This site on an archaeal ferric-chelate reductase (NAD(P)H) posed a problem of mixed chemistry. Aromatic and aliphatic side chains lay among lysines, glutamates and exposed backbone groups, so a binder had to cover nonpolar surface while finding partners for the polar groups it took out of water. The starting design was a 94-residue helical minibinder.

Target sequence: MEKLYHLLYPMRVLLISSSHAGKDNIMPAAWVFPLSFDPPLFGAAISKKRFSYSLIHDSKAYAINTVASGMEKGMWLCGSKTGKDMDKFKEAGWKKENGKKTVLIADAPVSIECEVVDEYAAGDHIIFVGKAINVVKRREAKGLYHRGGEELEAI

Starting binder sequence: MSEEEYQAIRNALKDELFAIWSKLEKSKDKAEKEAYVRQLRAIKAQLRPLFEQGDENAAEAGDPDAYIHGDPSLPDFNSLFLAETDKLFDKAAQ

Folding the sequences together gives this model.
């Protein structure tokens, strides 16, 4: 089957953090998008097969964390291993920051903490609609983009 | 071999890869760094066909997500991982 989403590259790579019942997770994601200016809404398309799905669904919160150059190893680790049986913050070497409803990645240039206000089934993914309730801007950094195929680029 | 058995092997190789990667980052000796890069490349050479086998099994099952393990929500994660880490490991040995 043709991968039609390739036609929309480049896409920004982000890290979705979430927390519920004493368990945290960090998941690399590219299908994260702004939806509304007022109120400030974002969407994150996430498969029900991901550990993050259950954490986000049950906590009604997630955070969008930008990725800077130098964070690639942690990003690959977070995508390669399940968070069910490990502390992704420790394994990636990143400091956890507690937000209002979920966990943030303190090493990230920007964190946008979202409260889930709606969920929509969209084929094999769920769109979590999140209202931004907390924004932490720590530093300026180039964004990391998936250019399609086998390339990432800092822009 | 069952997909569970393939996944156990893939997980063990990933664990080894990240452990050696951490050693590479801590190393200050060029010859030692080069040895770690060779080990990382050998692990990735073992992972590549195992990722391809997972893709083939998922296609035969008619479920593209049947054999995805880990927490990616980044399409083409495995192929991107292999290609980008080739670049990173080469730079880290310099």
């Amino acid at each position: 089957m043709e991968k039609l989403y390739h036609l929309l590259y480049p896409m920004r790579v982000l890290l979705i953090s979430s927390s519920h019942a004493g368990k945290d997770n960090i998941m690399p994601a590219a299908w994260v998008f702004p939806l509304s200016f007022d109120p400030p809404l974002f969407g994150a398309a996430i498969s029900k097969k991901r550990f993050s799905y259950s954490l986000i669904h049950d906590s009604k919160a997630y955070a969008i964390n930008t990725v800077a150059s130098g964070m690639e190893k942690g990003m690959w680790l977070c995508g390669s291993k399940t968070g069910k049986d490990m502390d992704k913050f420790k394994e990636a070497g990143w400091k956890k920051e507690n937000g209002k409803k979920t966990v943030l990645i303190a090493d990230a240039p920007v964190s946008i903490e979202c409260e889930v206000v709606d969920e929509y089934a969209a084929g094999d993914h769920i769109i979590f609609v999140g209202k931004a309730i907390n924004v932490v801007k720590r530093r300026e950094a180039k964004g990391l983009y998936h250019r399609g195929g086998e390339e990432l680029e800092a822009i | 071999m069952s997909e569970e058995e393939y996944q156990a092997i893939r997980n063990a190789l990933k664990d080894e890869l990240f452990a050696i990667w951490s050693k590479l980052e801590k190393s200050k000796d060029k010859a030692e760094k080069e040895a770690y890069v060779r080990q990382l490349r050998a692990i990735k050479a073992q992972l590549r066909p195992l990722f391809e086998q997972g893709d083939e099994n998922a296609a035969e099952a008619g479920d593209p997500d049947a054999y995805i393990h880990g927490d990616p929500s980044l399409p083409d994660f495995n192929s991107l991982f292999l290609a980008e880490t080739d670049k990173l490991f080469d730079k880290a040995a310099q």

All structures and binding effects described here were predicted by computation, and none is an experimental observation.

## Variant 1: W21K

With W21K in the binder's first helix, predicted affinity fell sharply. The tryptophan had rested against target K73 and W76, whereas the lysine variant could not be placed reliably on the target. Removing a broad ring and bringing a positive charge near target K73 may both have contributed. The starting design was retained.

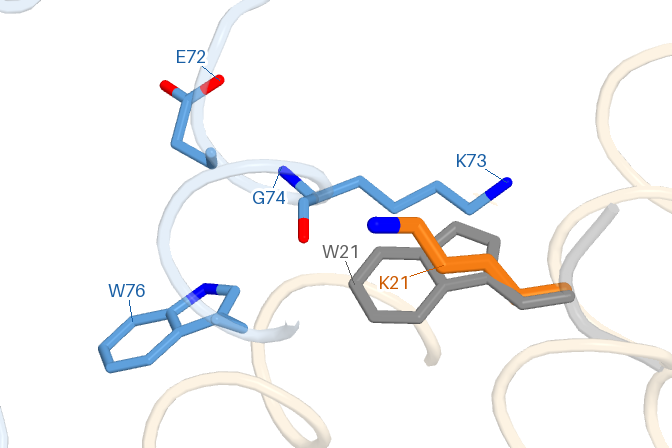
W21K laid onto the earlier design's pose, with the old side chain gray, the new one orange, and target E72, K73, G74 and W76 blue. Throughout, dashed lines are the polar contacts of just the one model drawn; only those that persist from model to model count as bonds in the text.

## Variant 2: P72A, S73Q

P72A and S73Q, in the loop before the binder's third helix, were predicted to strengthen binding. Binder P72 had only grazed the target, while A72 sat against target P28 and G79 and hydrogen-bonded through its backbone to target R50. Binder Q73 preserved the serine's backbone pairing with target P28 and A30. It gave up a hydrogen bond to the backbone of target A45, but reached target I46 and bonded to target H125 and the backbone of S47.

Nearby, binder D76 exchanged target Y5 for Y9 as a hydrogen-bond partner, and binder D71 lost contact with target M27 and G83. Glutamine's reach and the backbone freedom gained by removing proline were both plausible benefits, though neither was isolated. Both mutations were carried forward.

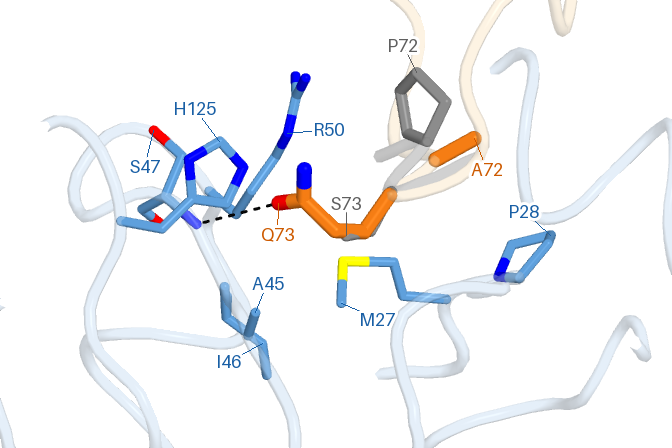
S73Q and P72A with target M27, P28, A45, I46, S47, R50 and H125.

## Variant 3: L74V

The loop mutation L74V left predicted affinity about level with the best design so far. Valine retained leucine's contacts with target V13 and A30 and added target P28 and A29, and neighboring binder residues also picked up contacts. Either aliphatic side chain seemed to fit, with no evident return on the extra contacts. Leucine stayed.

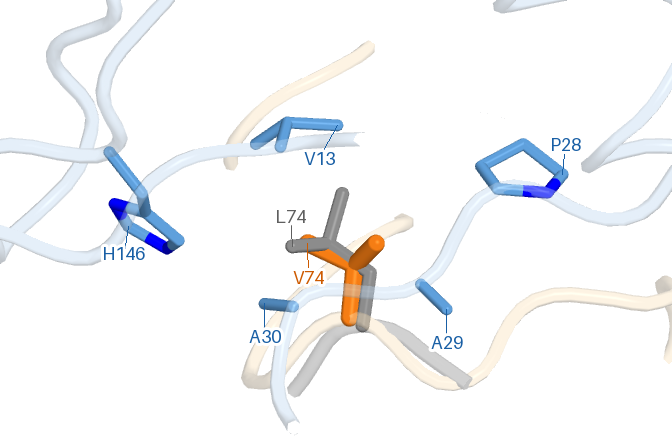
L74V among target V13, P28, A29, A30 and H146.

## Variant 4: F18L, L74S, F77W

Combining F18L, L74S and F77W was predicted to weaken binding greatly. In the binder's first helix, F18 had covered target K73, W76, L77 and S80. The binder's loop L74 had met target V13 and A30, and its third-helix F77 had lain against target W76, G79 and S80.

No dependable complex emerged for the variant. A smaller side chain, a polar one and a bulkier ring could each have disturbed this nonpolar packing, so the loss could not be assigned. None was kept.

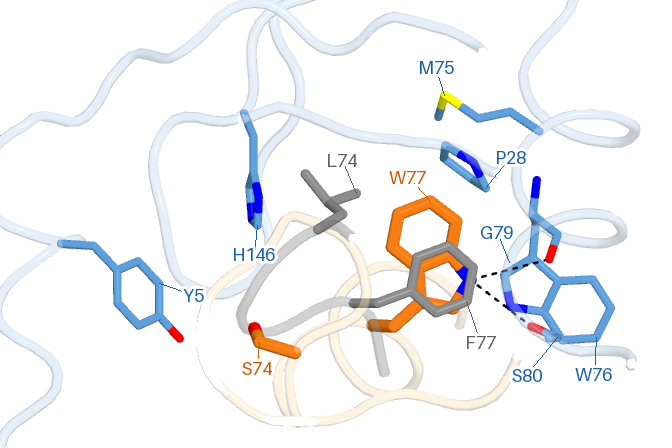
F77W and L74S with target Y5, P28, M75, W76, G79, S80 and H146.

## Variant 5: F18Q, P75Y

Predicted affinity fell steeply with F18Q and P75Y. Binder F18 had covered the target helix around W76 and L77, and binder P75 had nestled against target Y5 and W31, as proline often does with aromatic rings. The new binding geometry was uncertain. Glutamine may have been too polar for the helical patch, or tyrosine too large for the loop, and the pair was dropped.

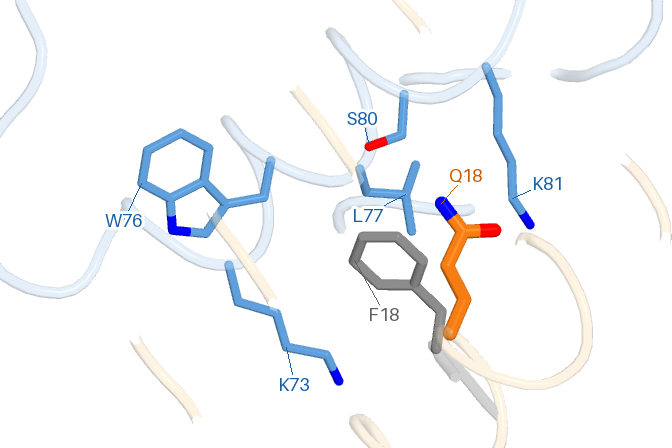
F18Q laid onto the earlier design's pose beside target K73, W76, L77, S80 and K81.

## Variant 6: D15I, Y67A, E84I

D15I, Y67A and E84I together were predicted to weaken binding substantially. In the first helix, binder D15 had formed a salt bridge with target K81. In the third, binder E84 had touched target W76 and L152 and hydrogen-bonded to the L152 backbone. Binder Y67, in the loop, had no consistent target partner.

The variant lacked a trustworthy placement, but an isoleucine side chain could supply neither polar interaction, which offered a possible cause. The mutations were discarded.

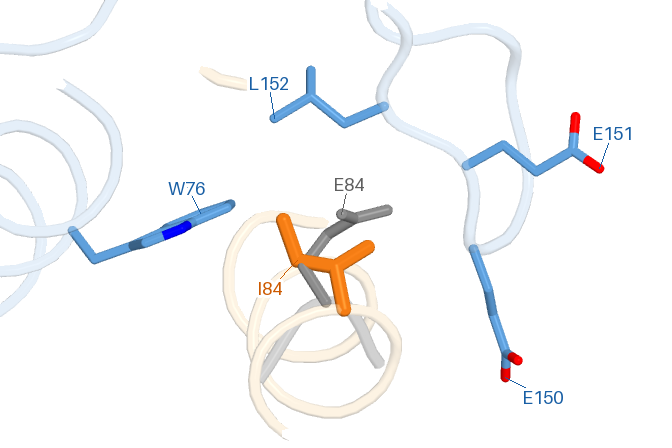
E84I beside target W76, E150, E151 and L152.

## Variant 7: F18L, E25K, E84Q

A large fall in predicted affinity followed F18L, E25K and E84Q. First-helix binder E25 had paired with target K73, so lysine would have set like charges together. The variant also removed the binder F18 ring from beside target W76 and neutralized binder E84 near target L152. Repulsion and lost packing were reasonable suspects, although the modelled complex was too uncertain to distinguish them. The best design so far was unchanged.

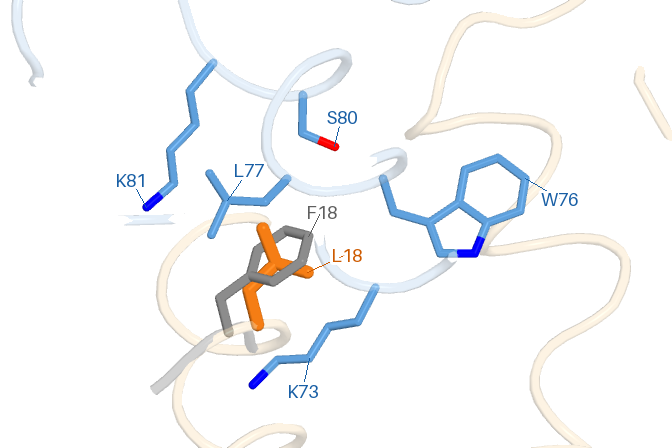
F18L laid onto the earlier design's pose, with target K73, W76, L77, S80 and K81.

## Variant 8: D71N, A72V, Q73L

The loop mutations D71N, A72V and Q73L were predicted to weaken binding. Binder D71 had made a salt bridge with target K88 and hydrogen bonds with target N25 and G79. The neutral asparagine bonded instead to target S52 and the F51 backbone. Binder V72 lost its contacts with target P28 and R50, while binder L73 kept the backbone pairing but could not bond to target S47 or H125.

The loop appeared to need its particular polar partners, although the mutations were not separated. All were set aside.

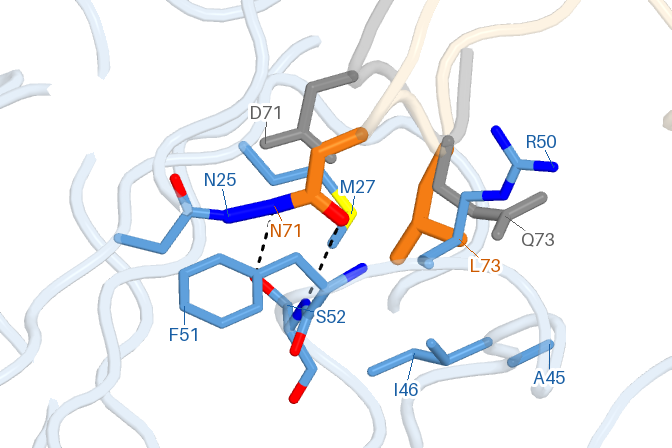
Q73L and D71N with target N25, M27, A45, I46, R50, F51 and S52.

## Variant 9: F18L, Q73V, F81M

With F18L, Q73V and F81M, predicted affinity fell far below that of the best design so far. Binder F18 and third-helix F81 had both leaned on target W76, and binder Q73 had bonded to target S47 and H125. No reliable new contacts could be read. Losing aromatic rings around the tryptophan and losing the loop's amide could each have mattered. Nothing was carried forward.

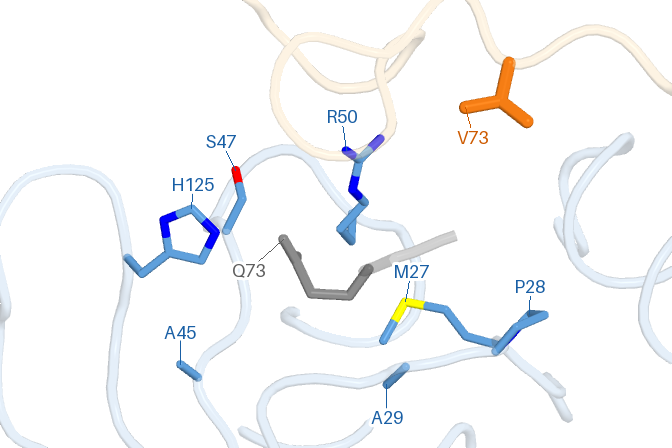
Q73V laid onto the earlier design's pose among target M27, P28, A29, A45, S47, R50 and H125.

## Variant 10: Y67F, D76V, F81Y

Predicted affinity fell with Y67F, D76V and F81Y. At the end of the loop, binder D76 had formed a salt bridge with target K3 and hydrogen bonds with target H6 and Y9, whereas valine only lay against target H146. Binder Y81 still met target W76, and binder position 67 remained without a regular partner. The lost aspartate interactions seemed the likeliest cause, though untested alone. The variant was not kept.

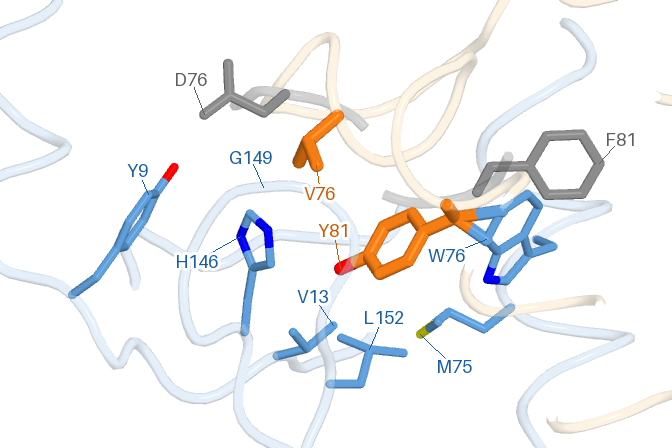
D76V and F81Y with target Y9, V13, M75, W76, H146, G149 and L152.

## Variant 11: Y67Q

Y67Q made little difference to predicted affinity. The loop tyrosine had held no lasting target contact, and glutamine merely brushed target R50, while binder A72 lost its contact with target G79. The position appeared peripheral, and tyrosine was retained.

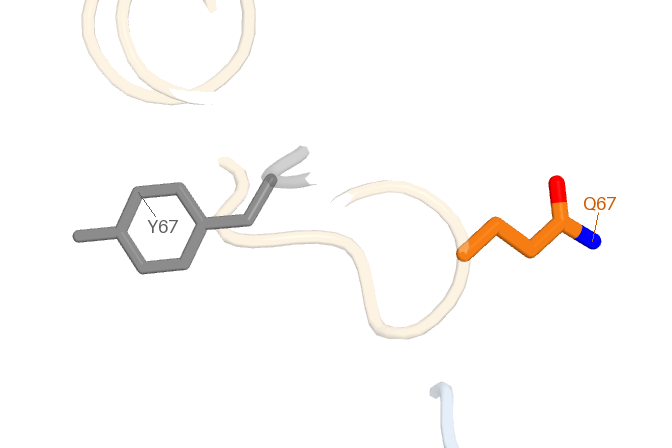
Y67Q with the old binder laid onto the new pose and no target residue near enough to draw.

## Variant 12: E25W, S79H

E25W and S79H were predicted to weaken binding. Binder E25 had lain along target K73 in a salt bridge, and tryptophan found no stable contact in its place. Binder position 79, in the third helix, only skimmed target E150 with either side chain. Binder K14 also lost its bond to the target S80 backbone, and binder L74 its contact with target A30. The missing charge pair was a plausible explanation, and neither mutation was adopted.

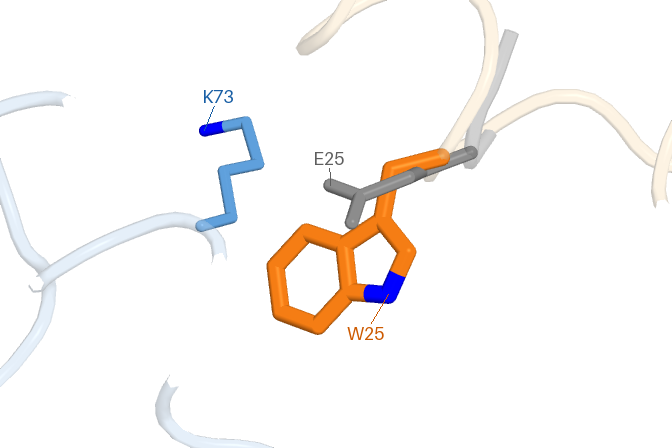
E25W beside target K73.

## Variant 13: K87N

Predicted affinity held steady with K87N in the third helix. Neither side chain engaged the target consistently. Binder D76 lost its hydrogen bond to target Y9, suggesting that this particular bond mattered little. Lysine remained.

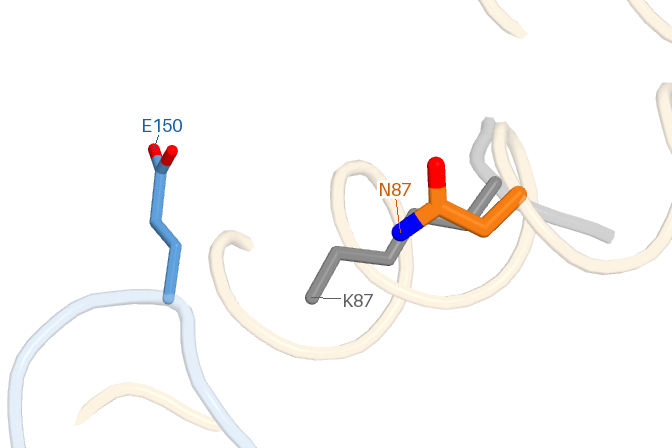
K87N with target E150.

## Variant 14: E84N

Predicted affinity rose with E84N in the third helix. Like glutamate, asparagine touched target W76 and bonded to the target L152 backbone. It also bonded to the backbone of target E150 and shifted its packing from target L152 to E151. Binder T85 and L88 gained contacts with target W76 and E72, respectively, while binder W21, L74 and L80 lost theirs with target W76, A30 and E151.

A short, neutral amide able to donate hydrogen bonds probably suited this acidic stretch better than a carboxylate. The earlier E84Q and E84I had come with other mutations, so they did not test neutrality alone. E84N joined the best design so far.

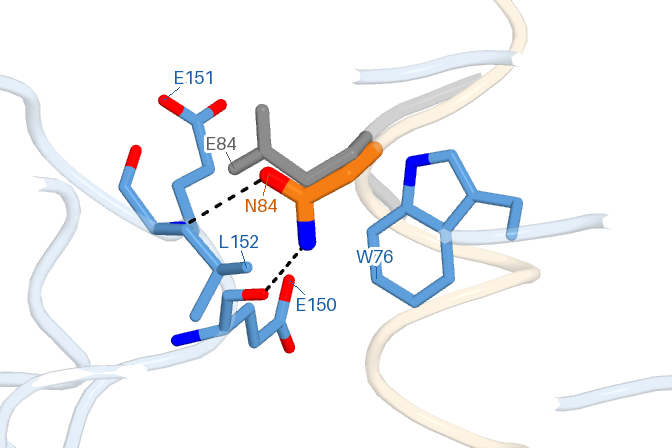
E84N beside target W76, E150, E151 and L152.

## Variant 15: K14F, D65E, H69Y

K14F, D65E and H69Y were together predicted to strengthen binding. In the first helix, binder F14 stayed against target S80 without lysine's hydrogen bond to its backbone, which binder R10 now supplied. In the loop, binder E65 kept the salt bridge to target R50, added a hydrogen bond to target S47 and lay against target K49. Binder position 69 had no persistent target contact before or after.

Glutamate's extra methylene may have improved its reach into this basic patch, but the gain belonged to the set. All three were carried forward.

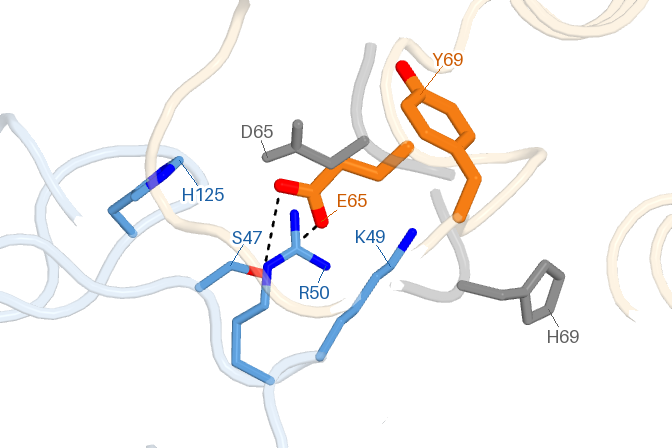
D65E and H69Y with target S47, K49, R50 and H125.

## Variant 16: M1L, I9R, R41K

M1L, I9R and R41K left predicted affinity essentially unchanged. These positions, at the binder's amino terminus and in its first and second helices, had no sustained target contact in either version. Binder D71 regained contact with target M27, and binder E65 lost its salt bridge to target R50, with no apparent net effect. The mutations were not retained.

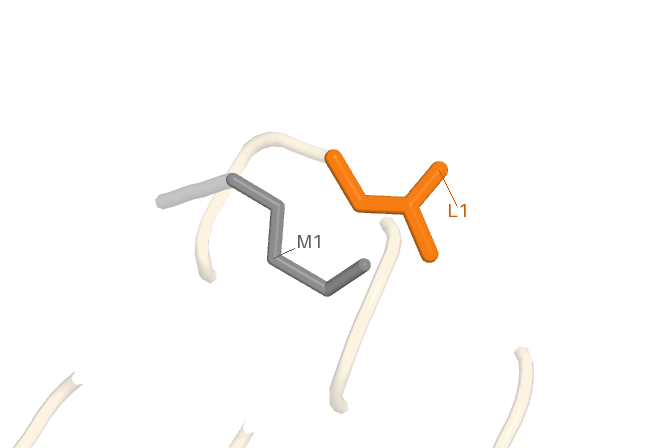
M1L, with no target residue close enough to be drawn.

## The resulting design

Variant 15 was the best overall, carrying K14F, D65E, H69Y, P72A, S73Q and E84N. Its predicted affinity was far above that of the starting design, and its interface was modelled with confidence.

Final binder sequence: MSEEEYQAIRNALFDELFAIWSKLEKSKDKAEKEAYVRQLRAIKAQLRPLFEQGDENAAEAGDPEAYIYGDAQLPDFNSLFLANTDKLFDKAAQ

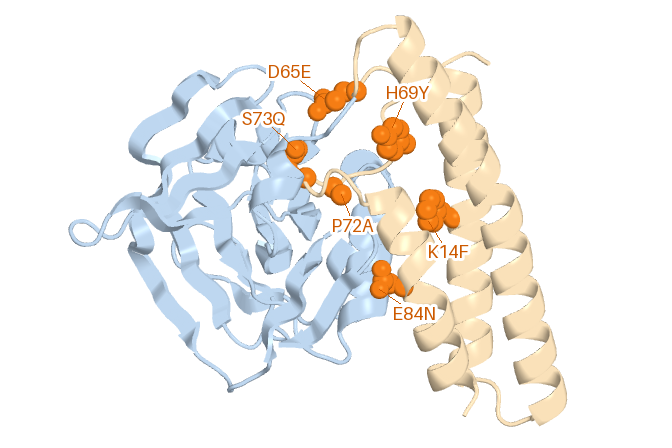
The whole final complex, with the target pale blue, the binder pale orange and side chains that differ from the start as orange spheres.

## What the target wanted

The predictions favored nonpolar cover for the target helix around W76, supplied by binder F18, W21, F77, L80 and F81. Of these, only W21 was mutated alone, and lysine there was strongly disfavored. Every variant replacing binder F18 fared much worse, though always alongside other mutations.

In the binder's loop, the favored arrangement combined a small A72 with a long, polar Q73 that paired with the target backbone and reached target S47 and H125. Leucine or valine at binder position 74 served against target V13, and binder P75 fitted against target Y5 and W31.

The favored charges complemented the target. Acidic binder residues D15, E25, D63, E65, D71 and D76 faced target K81, K73, K49, R50, K88 and K3, respectively, while neutral asparagine was preferred to glutamate at binder position 84, beside target E150 and E151. Mostly on the evidence of combined mutations, the predictions argued against stripping the aromatic cover, reversing those acidic charges, or replacing the interface's hydrogen-bonding acids and amides with hydrophobic side chains.